Target, the large ribosomal RNA subunit accumulation protein YceD from Betaproteobacteria: MSQQIVIDSRVFAREAKSLEGELPVAQLTRILDMLADSAGVLKFRIEGSMNLERNRPQLLLQISGVLSVCCQRCLEGVEYPLGINSLLEFVADESELTQEDIEDDSKDFLPVQSEVDVVALIEDEIILDLPSAPRHESCALPETGRDDGSSSPFAVLKGFKGKAS

Starting minibinder, 88 residues: PSMDEILDALEEALKRAGISEKDLENFREKREQMREYAEKILDMLDKGAGAEPVKKEFKKARPFFSRKVLRNALLFLQKYMMRKLRRQ

Predicted starting complex, target first:
Amino acid sequence: MSQQIVIDSRVFAREAKSLEGELPVAQLTRILDMLADSAGVLKFRIEGSMNLERNRPQLLLQISGVLSVCCQRCLEGVEYPLGINSLLEFVADESELTQEDIEDDSKDFLPVQSEVDVVALIEDEIILDLPSAPRHESCALPETGRDDGSSSPFAVLKGFKGKAS
Amino acid sequence: PSMDEILDALEEALKRAGISEKDLENFREKREQMREYAEKILDMLDKGAGAEPVKKEFKKARPFFSRKVLRNALLFLQKYMMRKLRRQ
Repeated sequence: MSQQIVIDSRVFAREAKSLEGELPVAQLTRILDMLADSAGVLKFRIEGSMNLERNRPQLLLQISGVLSVCCQRCLEGVEYPLGINSLLEFVADESELTQEDIEDDSKDFLPVQSEVDVVALIEDEIILDLPSAPRHESCALPETGRDDGSSSPFAVLKGFKGKAS
Repeated sequence: PSMDEILDALEEALKRAGISEKDLENFREKREQMREYAEKILDMLDKGAGAEPVKKEFKKARPFFSRKVLRNALLFLQKYMMRKLRRQ
């Protein structure tokens, strides 16, 4: 049974708190059925700060590690390295967001919460970061042991010379 | 299935995820905007697009839907596509 980590977005940001730790992949319950295997851990760090100009709480969320995601093509695991660095800014109401806010690619916006579930927050960022229909760069057939694309017919004969006698 | 069937299933998934009745009412009112979002996301997922185009569509839909609704919709569509591909 996992332990819930909860923070208050306003307090955490205003007091410039930080939190770091490890999160077992098996605790990402919302995405487990997209994973080929749930072994391993992710590392995370959360840093609170204030957008002083707008008087808005912020969290800088950093997530790193590797997920084994089901490959769309072969159904085996694809190693998906995570390197998430998300700036989350909290607003009293999403209706306050201007077009300029929405178009700002440096951050994303959330409503202010007194009880932010850290695991849920990490899952949300992973969901947005995952490649759609993840695939191996190539789901290659087993190699025949040839690696040079030999243009010489005698390269094959050398191999057979040792075999054929 | 049709997009209407997918959107009906998405509404049920949002209800199970605890989306507020106000957000569910907005989802129903803005069904055509959700259809556009869902169609684009599914097309990108089918083509193996990376995360950046998906994040861009997520942001384009933010004027119509809360982050919570769009995040839950994206998760639903990702799982729907993964299940569809496994059944082929």

The site on YceD combines an acidic surface, including Glu94, Asp108, Asp124, Glu125 and Asp129, with nonpolar side chains such as Met34, Ile127 and Leu128. The binder meets it mainly through helices 4 and 5. Every edit is made in the binder, and each mutant is compared with the parent sequence, meaning the best design up to that point. All structures and effects on binding come from computation, not measurement.

## Mutant 1: position 66

Asparagine in place of Ser66 is computed to be neutral. Either small polar side chain only grazes target Glu94 from the loop before helix 5, and the parent sequence keeps serine.

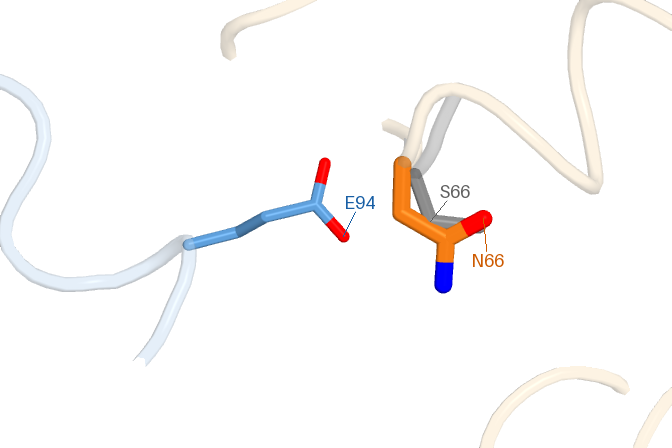
Asparagine (orange) in place of Ser66 (gray) near target Glu94 (blue), with the old binder laid onto the new pose. In every panel, a dashed line is a polar contact in that particular model; the text goes by what most predictions agree on, which may be fewer bonds.

## Mutant 2: position 79

Leucine in place of Lys79 is computed to be unfavorable. From helix 5, lysine forms a salt bridge with target Asp33, hydrogen-bonds to the backbone of Arg30 and rests against Asp33 and Met34. Leucine keeps the packing and reaches target Phe154 but makes neither polar bond. These differences alone do not establish the cause, and lysine stays.

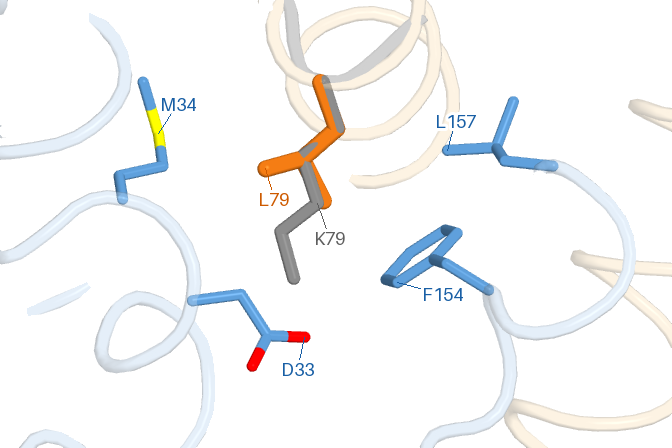
Leucine in place of Lys79 near target Asp33, Met34 and Phe154, with the old binder laid onto the new pose.

## Mutant 3: position 67

With leucine in place of Arg67, the result is computed to be unfavorable. This helix 5 arginine forms salt bridges with target Asp108, Asp124 and Glu125, while its backbone hydrogen-bonds to target Glu94. Leucine preserves only the packing against target Leu110, suggesting that a hydrocarbon suits this acidic cluster poorly. Arginine is retained.

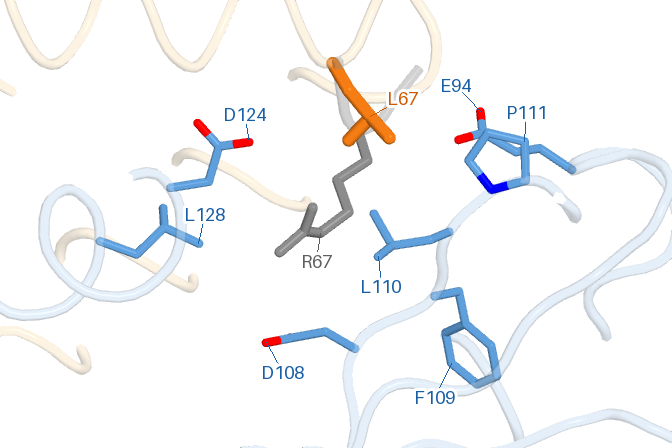
Leucine in place of Arg67, with target Glu94, Asp108, Leu110 and Asp124.

## Mutant 4: position 48

Glutamine in place of Gly48 is computed to be favorable. Glycine, in the loop before helix 4, has no lasting contact with the target, whereas glutamine lies against target Arg135. The added contact may outweigh the loss of backbone hydrogen bonds from binder Ala49 to target Ser132. Gln48 enters the parent sequence.

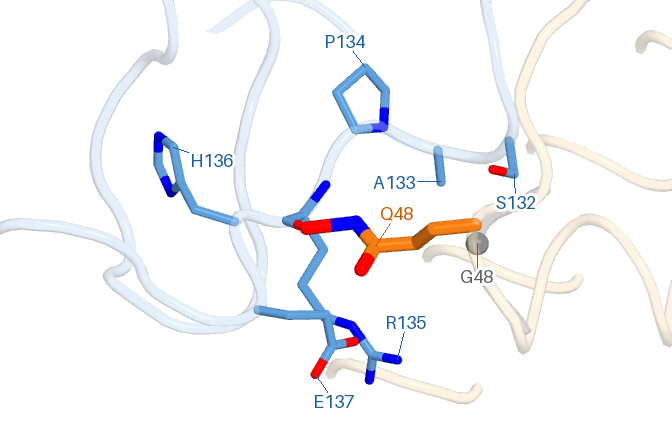
Glutamine in place of Gly48, beside the target stretch from Ser132 to Glu137.

## Mutant 5: position 58

Tyrosine in place of Phe58 is computed to be favorable. In the parent sequence, this helix 4 phenylalanine only brushes target Asp108. Tyrosine hydrogen-bonds to that aspartate and packs against both it and target Leu128. A ring tipped with a hydroxyl probably suits this border between acidic and nonpolar surfaces, and the edit is carried forward.

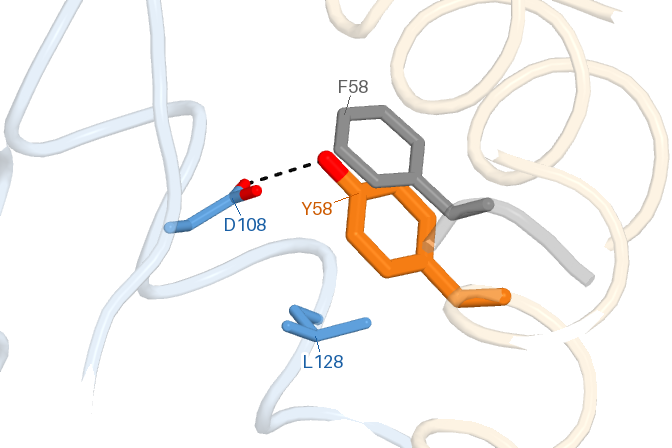
Tyrosine in place of Phe58, with target Asp108 and Leu128.

## Mutant 6: positions 51 and 88

Together, glutamine in place of Ala51 and asparagine in place of Gln88 are computed to be neutral. On helix 4, Gln51 keeps alanine's contacts with target Asp129 and Ser132 and adds a hydrogen bond to Asp129, which may merely replace one to water. The binder's last residue makes no steady target contact in either form. Neither edit is kept.

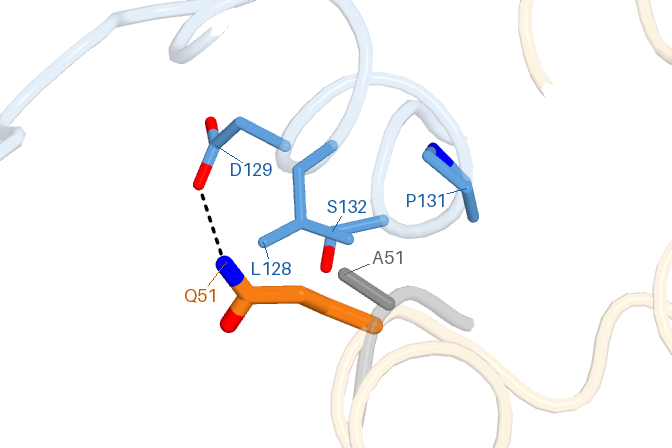
Glutamine in place of Ala51, with target Asp129, Pro131 and Ser132.

## Mutant 7: positions 54 and 79

A mutant with isoleucine in place of Val54 and arginine in place of Lys79 is computed to be neutral. Isoleucine on helix 4 meets target Pro131 as valine does. Arginine repeats lysine's polar bonds to target Arg30 and Asp33 but leaves Met34. The pose shifts, and binder Tyr58 loses its packing against target Leu128. Both edits conserve side-chain character, which may explain the even result, and neither is adopted.

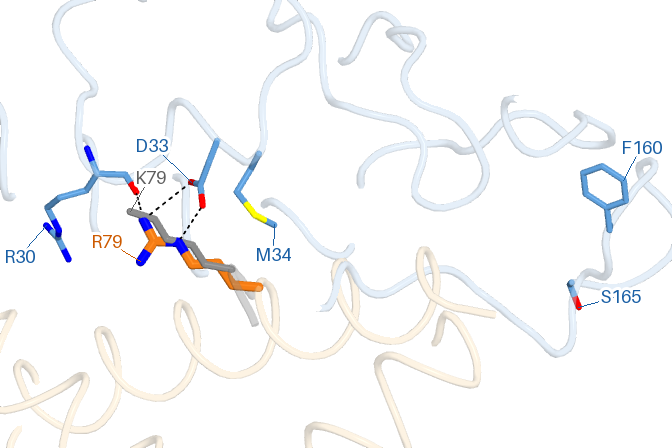
Arginine in place of Lys79, with target Arg30, Asp33 and Met34.

## Mutant 8: positions 6 and 79

Valine in place of Ile6, paired with glutamate in place of Lys79, is computed to be neutral. Position 6, on helix 1, has no steady target contact either way. Glutamate still touches target Met34, but gives up lysine's polar bonds and brings a negative charge near target Asp33 as the pose shifts. The contacts do not explain why this pair is tolerated when leucine at 79 is not. The parent sequence is unchanged.

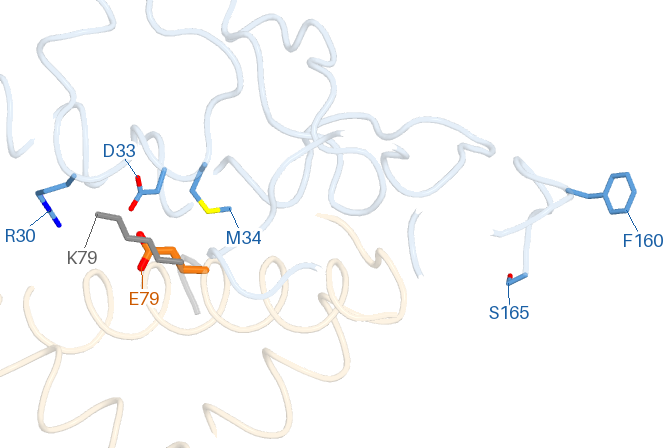
Glutamate in place of Lys79, with target Arg30, Asp33 and Met34.

## Mutant 9: position 5

Glutamine in place of Glu5 is computed to be neutral. The edit removes a charge from helix 1, where neither residue engages the target consistently, and it is not retained.

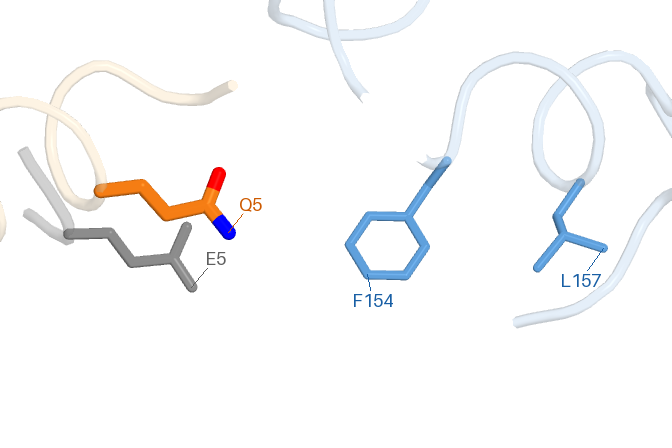
Glutamine in place of Glu5, with target Phe154 and Leu157.

## Mutant 10: position 58

Arginine in place of Tyr58 is computed to be strongly unfavorable. Tyrosine bonds to target Asp108 and lies against Leu128, but the mutant cannot be placed reliably on the target, so its contacts are unknown. A flexible, positive side chain apparently cannot stand in for the ring, even beside an acid. Tyrosine stays.

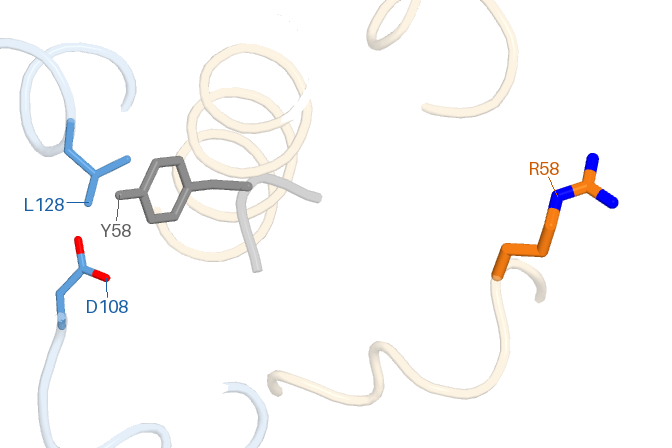
Arginine in place of Tyr58 near target Asp108 and Leu128, with the mutant laid onto the earlier pose.

## Mutant 11: position 67

Lysine in place of Arg67 is computed to be strongly unfavorable. Lysine keeps salt bridges with target Asp108 and Glu125 and packs against Asp108 and Leu110. The bridge to target Asp124 and the backbone hydrogen bond to Glu94 disappear, and binder Ala51 loses its packing with target Asp129. Charge alone seems insufficient here, perhaps because arginine's reach and broad guanidinium group help seat the helix. The edit is dropped.

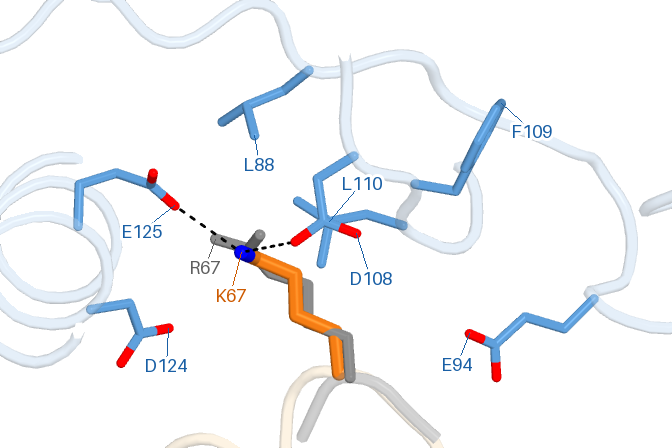
Lysine in place of Arg67, with target Glu94, Asp108, Asp124 and Glu125.

## Mutant 12: position 62

The effect of leucine in place of Arg62 is computed to be strongly unfavorable. From helix 4, arginine pairs with target Glu94 and Asp108 and hydrogen-bonds to the backbone of Phe109. Leucine only skims target Glu94, Leu97 and Asp108. New packing between binder Lys59 and target Ile102 apparently cannot offset the lost polar network, and arginine remains.

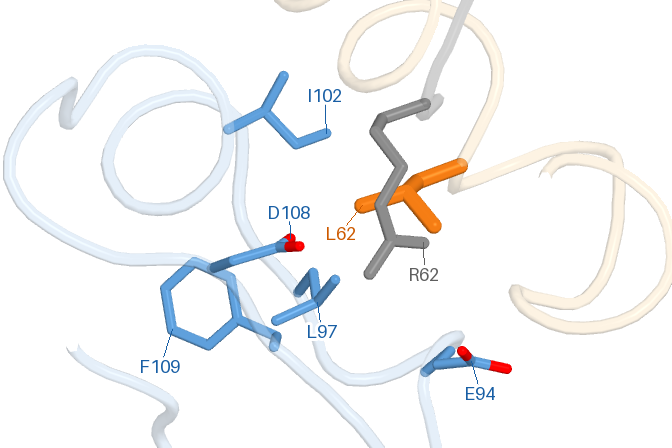
Leucine in place of Arg62, with target Glu94, Leu97, Asp108 and Phe109.

## Mutant 13: positions 71 and 87

Valine in place of Arg71 and asparagine in place of Arg87 are jointly computed to be favorable. Both lie on helix 5. Arg71 forms salt bridges with target Asp108 and Glu125, bonds to the backbone of Asp124 and packs against Asp124 and Leu128. Valine gives up the polar bonds, keeps the packing and adds target Ile127. Position 87 has no steady target contact before or after.

The pose shifts, breaking the hydrogen bond from binder Gln48 to target Arg135, the bridge from binder Arg67 to target Asp124 and the contact of binder Leu75 with target Arg30. A compact nonpolar residue may fit better against target Ile127 and Leu128, although neither edit is tested alone. Both join the parent sequence.

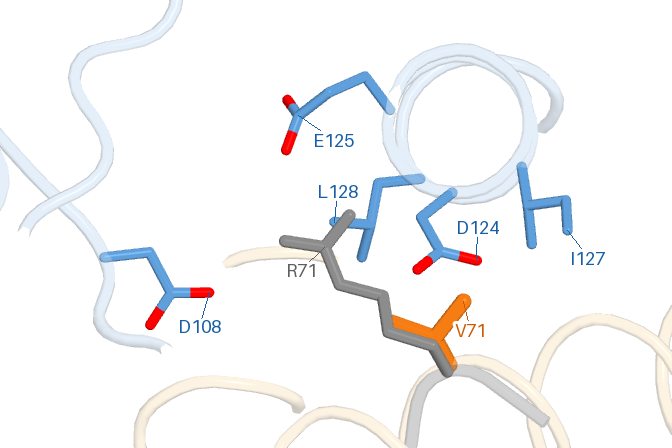
Valine in place of Arg71, with target Asp108, Asp124, Glu125, Ile127 and Leu128.

## Mutant 14: positions 58 and 71

Lysine in place of Tyr58, combined with histidine in place of Val71, is computed to be strongly unfavorable. Both original residues touch target Leu128, and both replacements are more polar. No dependable arrangement of the complex emerges, so new contacts cannot be assigned. Given the result with arginine at 58, losing the ring may be enough, but histidine's share is unknown. Neither edit is kept.

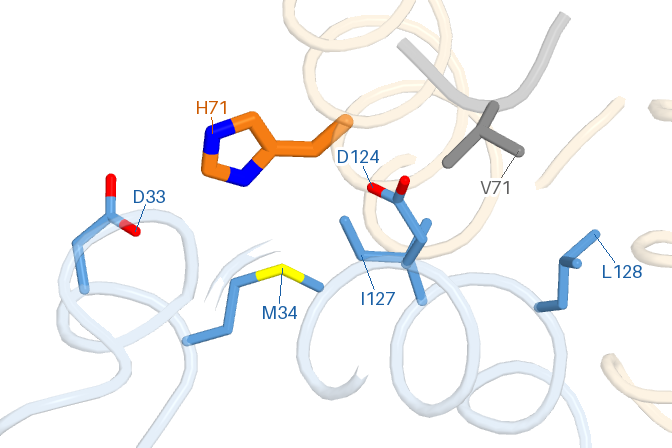
Histidine in place of Val71 near target Asp124, Ile127 and Leu128, with the mutant laid onto the earlier pose.

## Mutant 15: positions 74 and 79

The combination of serine in place of Leu74 and glutamate in place of Lys79 is computed to be neutral. On helix 5, leucine rests against target Ile127 and Leu128, which serine hardly reaches, while glutamate trades lysine's contacts for a like charge near target Asp33.

Elsewhere, binder Val54, Leu75 and Leu85 gain contacts with target Ser132, Arg30 and Leu75, respectively. Binder Ala51 loses its packing with target Asp129 and its bond to Ser132, and binder Lys55 leaves target Leu128. Gains may offset losses, though the contacts do not settle this. The parent sequence stands.

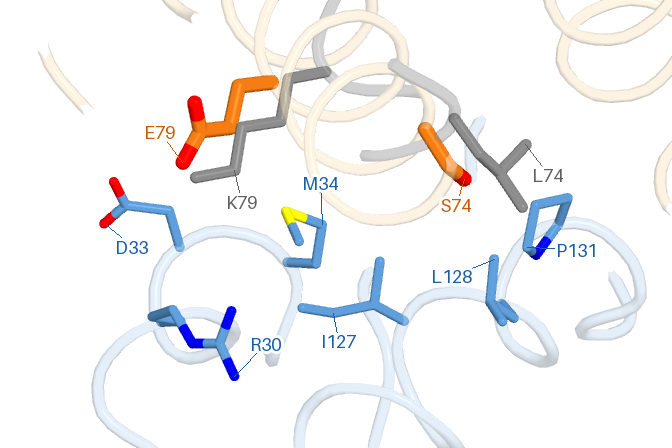
Serine in place of Leu74 and glutamate in place of Lys79, with target Asp33, Met34, Ile127 and Leu128.

## Final design and target preferences

The best design overall is mutant 13: PSMDEILDALEEALKRAGISEKDLENFREKREQMREYAEKILDMLDKQAGAEPVKKEYKKARPFFSRKVLVNALLFLQKYMMRKLRNQ

It carries Gln48, Tyr58, Val71 and Asn87, is computed to be far more favorable than the start and has a confidently predicted interface.

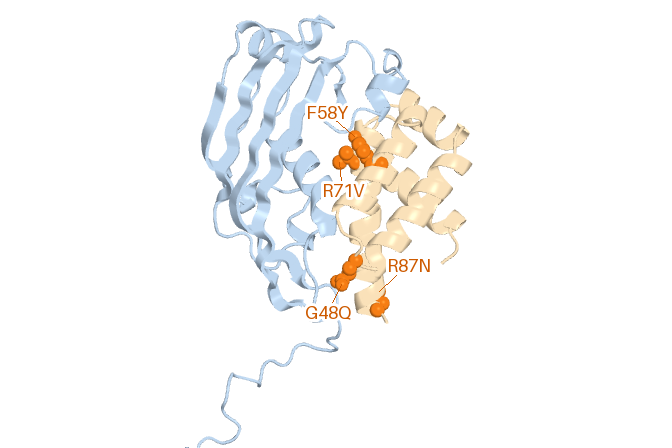
The final complex, with the target pale blue, the binder pale orange and side chains that differ from the start as orange spheres.

The predictions favor a binder that meets the acidic surface around target Asp108 with arginines at 62 and 67 and tyrosine at 58, while glutamine at 48 reaches target Arg135. They also favor valine at 71 against target Ile127 and Leu128, at least alongside asparagine at 87. Binder Leu74, Leu75, Gln78 and Met82 extend the modelled packing toward target Met34, although serine at 74 is tolerated in one pairing.

Binder position 79 accepts either charge in the combinations tried, and edits at 5, 6, 51, 54, 66 and 88 bring no predicted gain. The predictions argue against leucine at 62, 67 or 79, lysine at 67, and a flexible positive side chain at 58.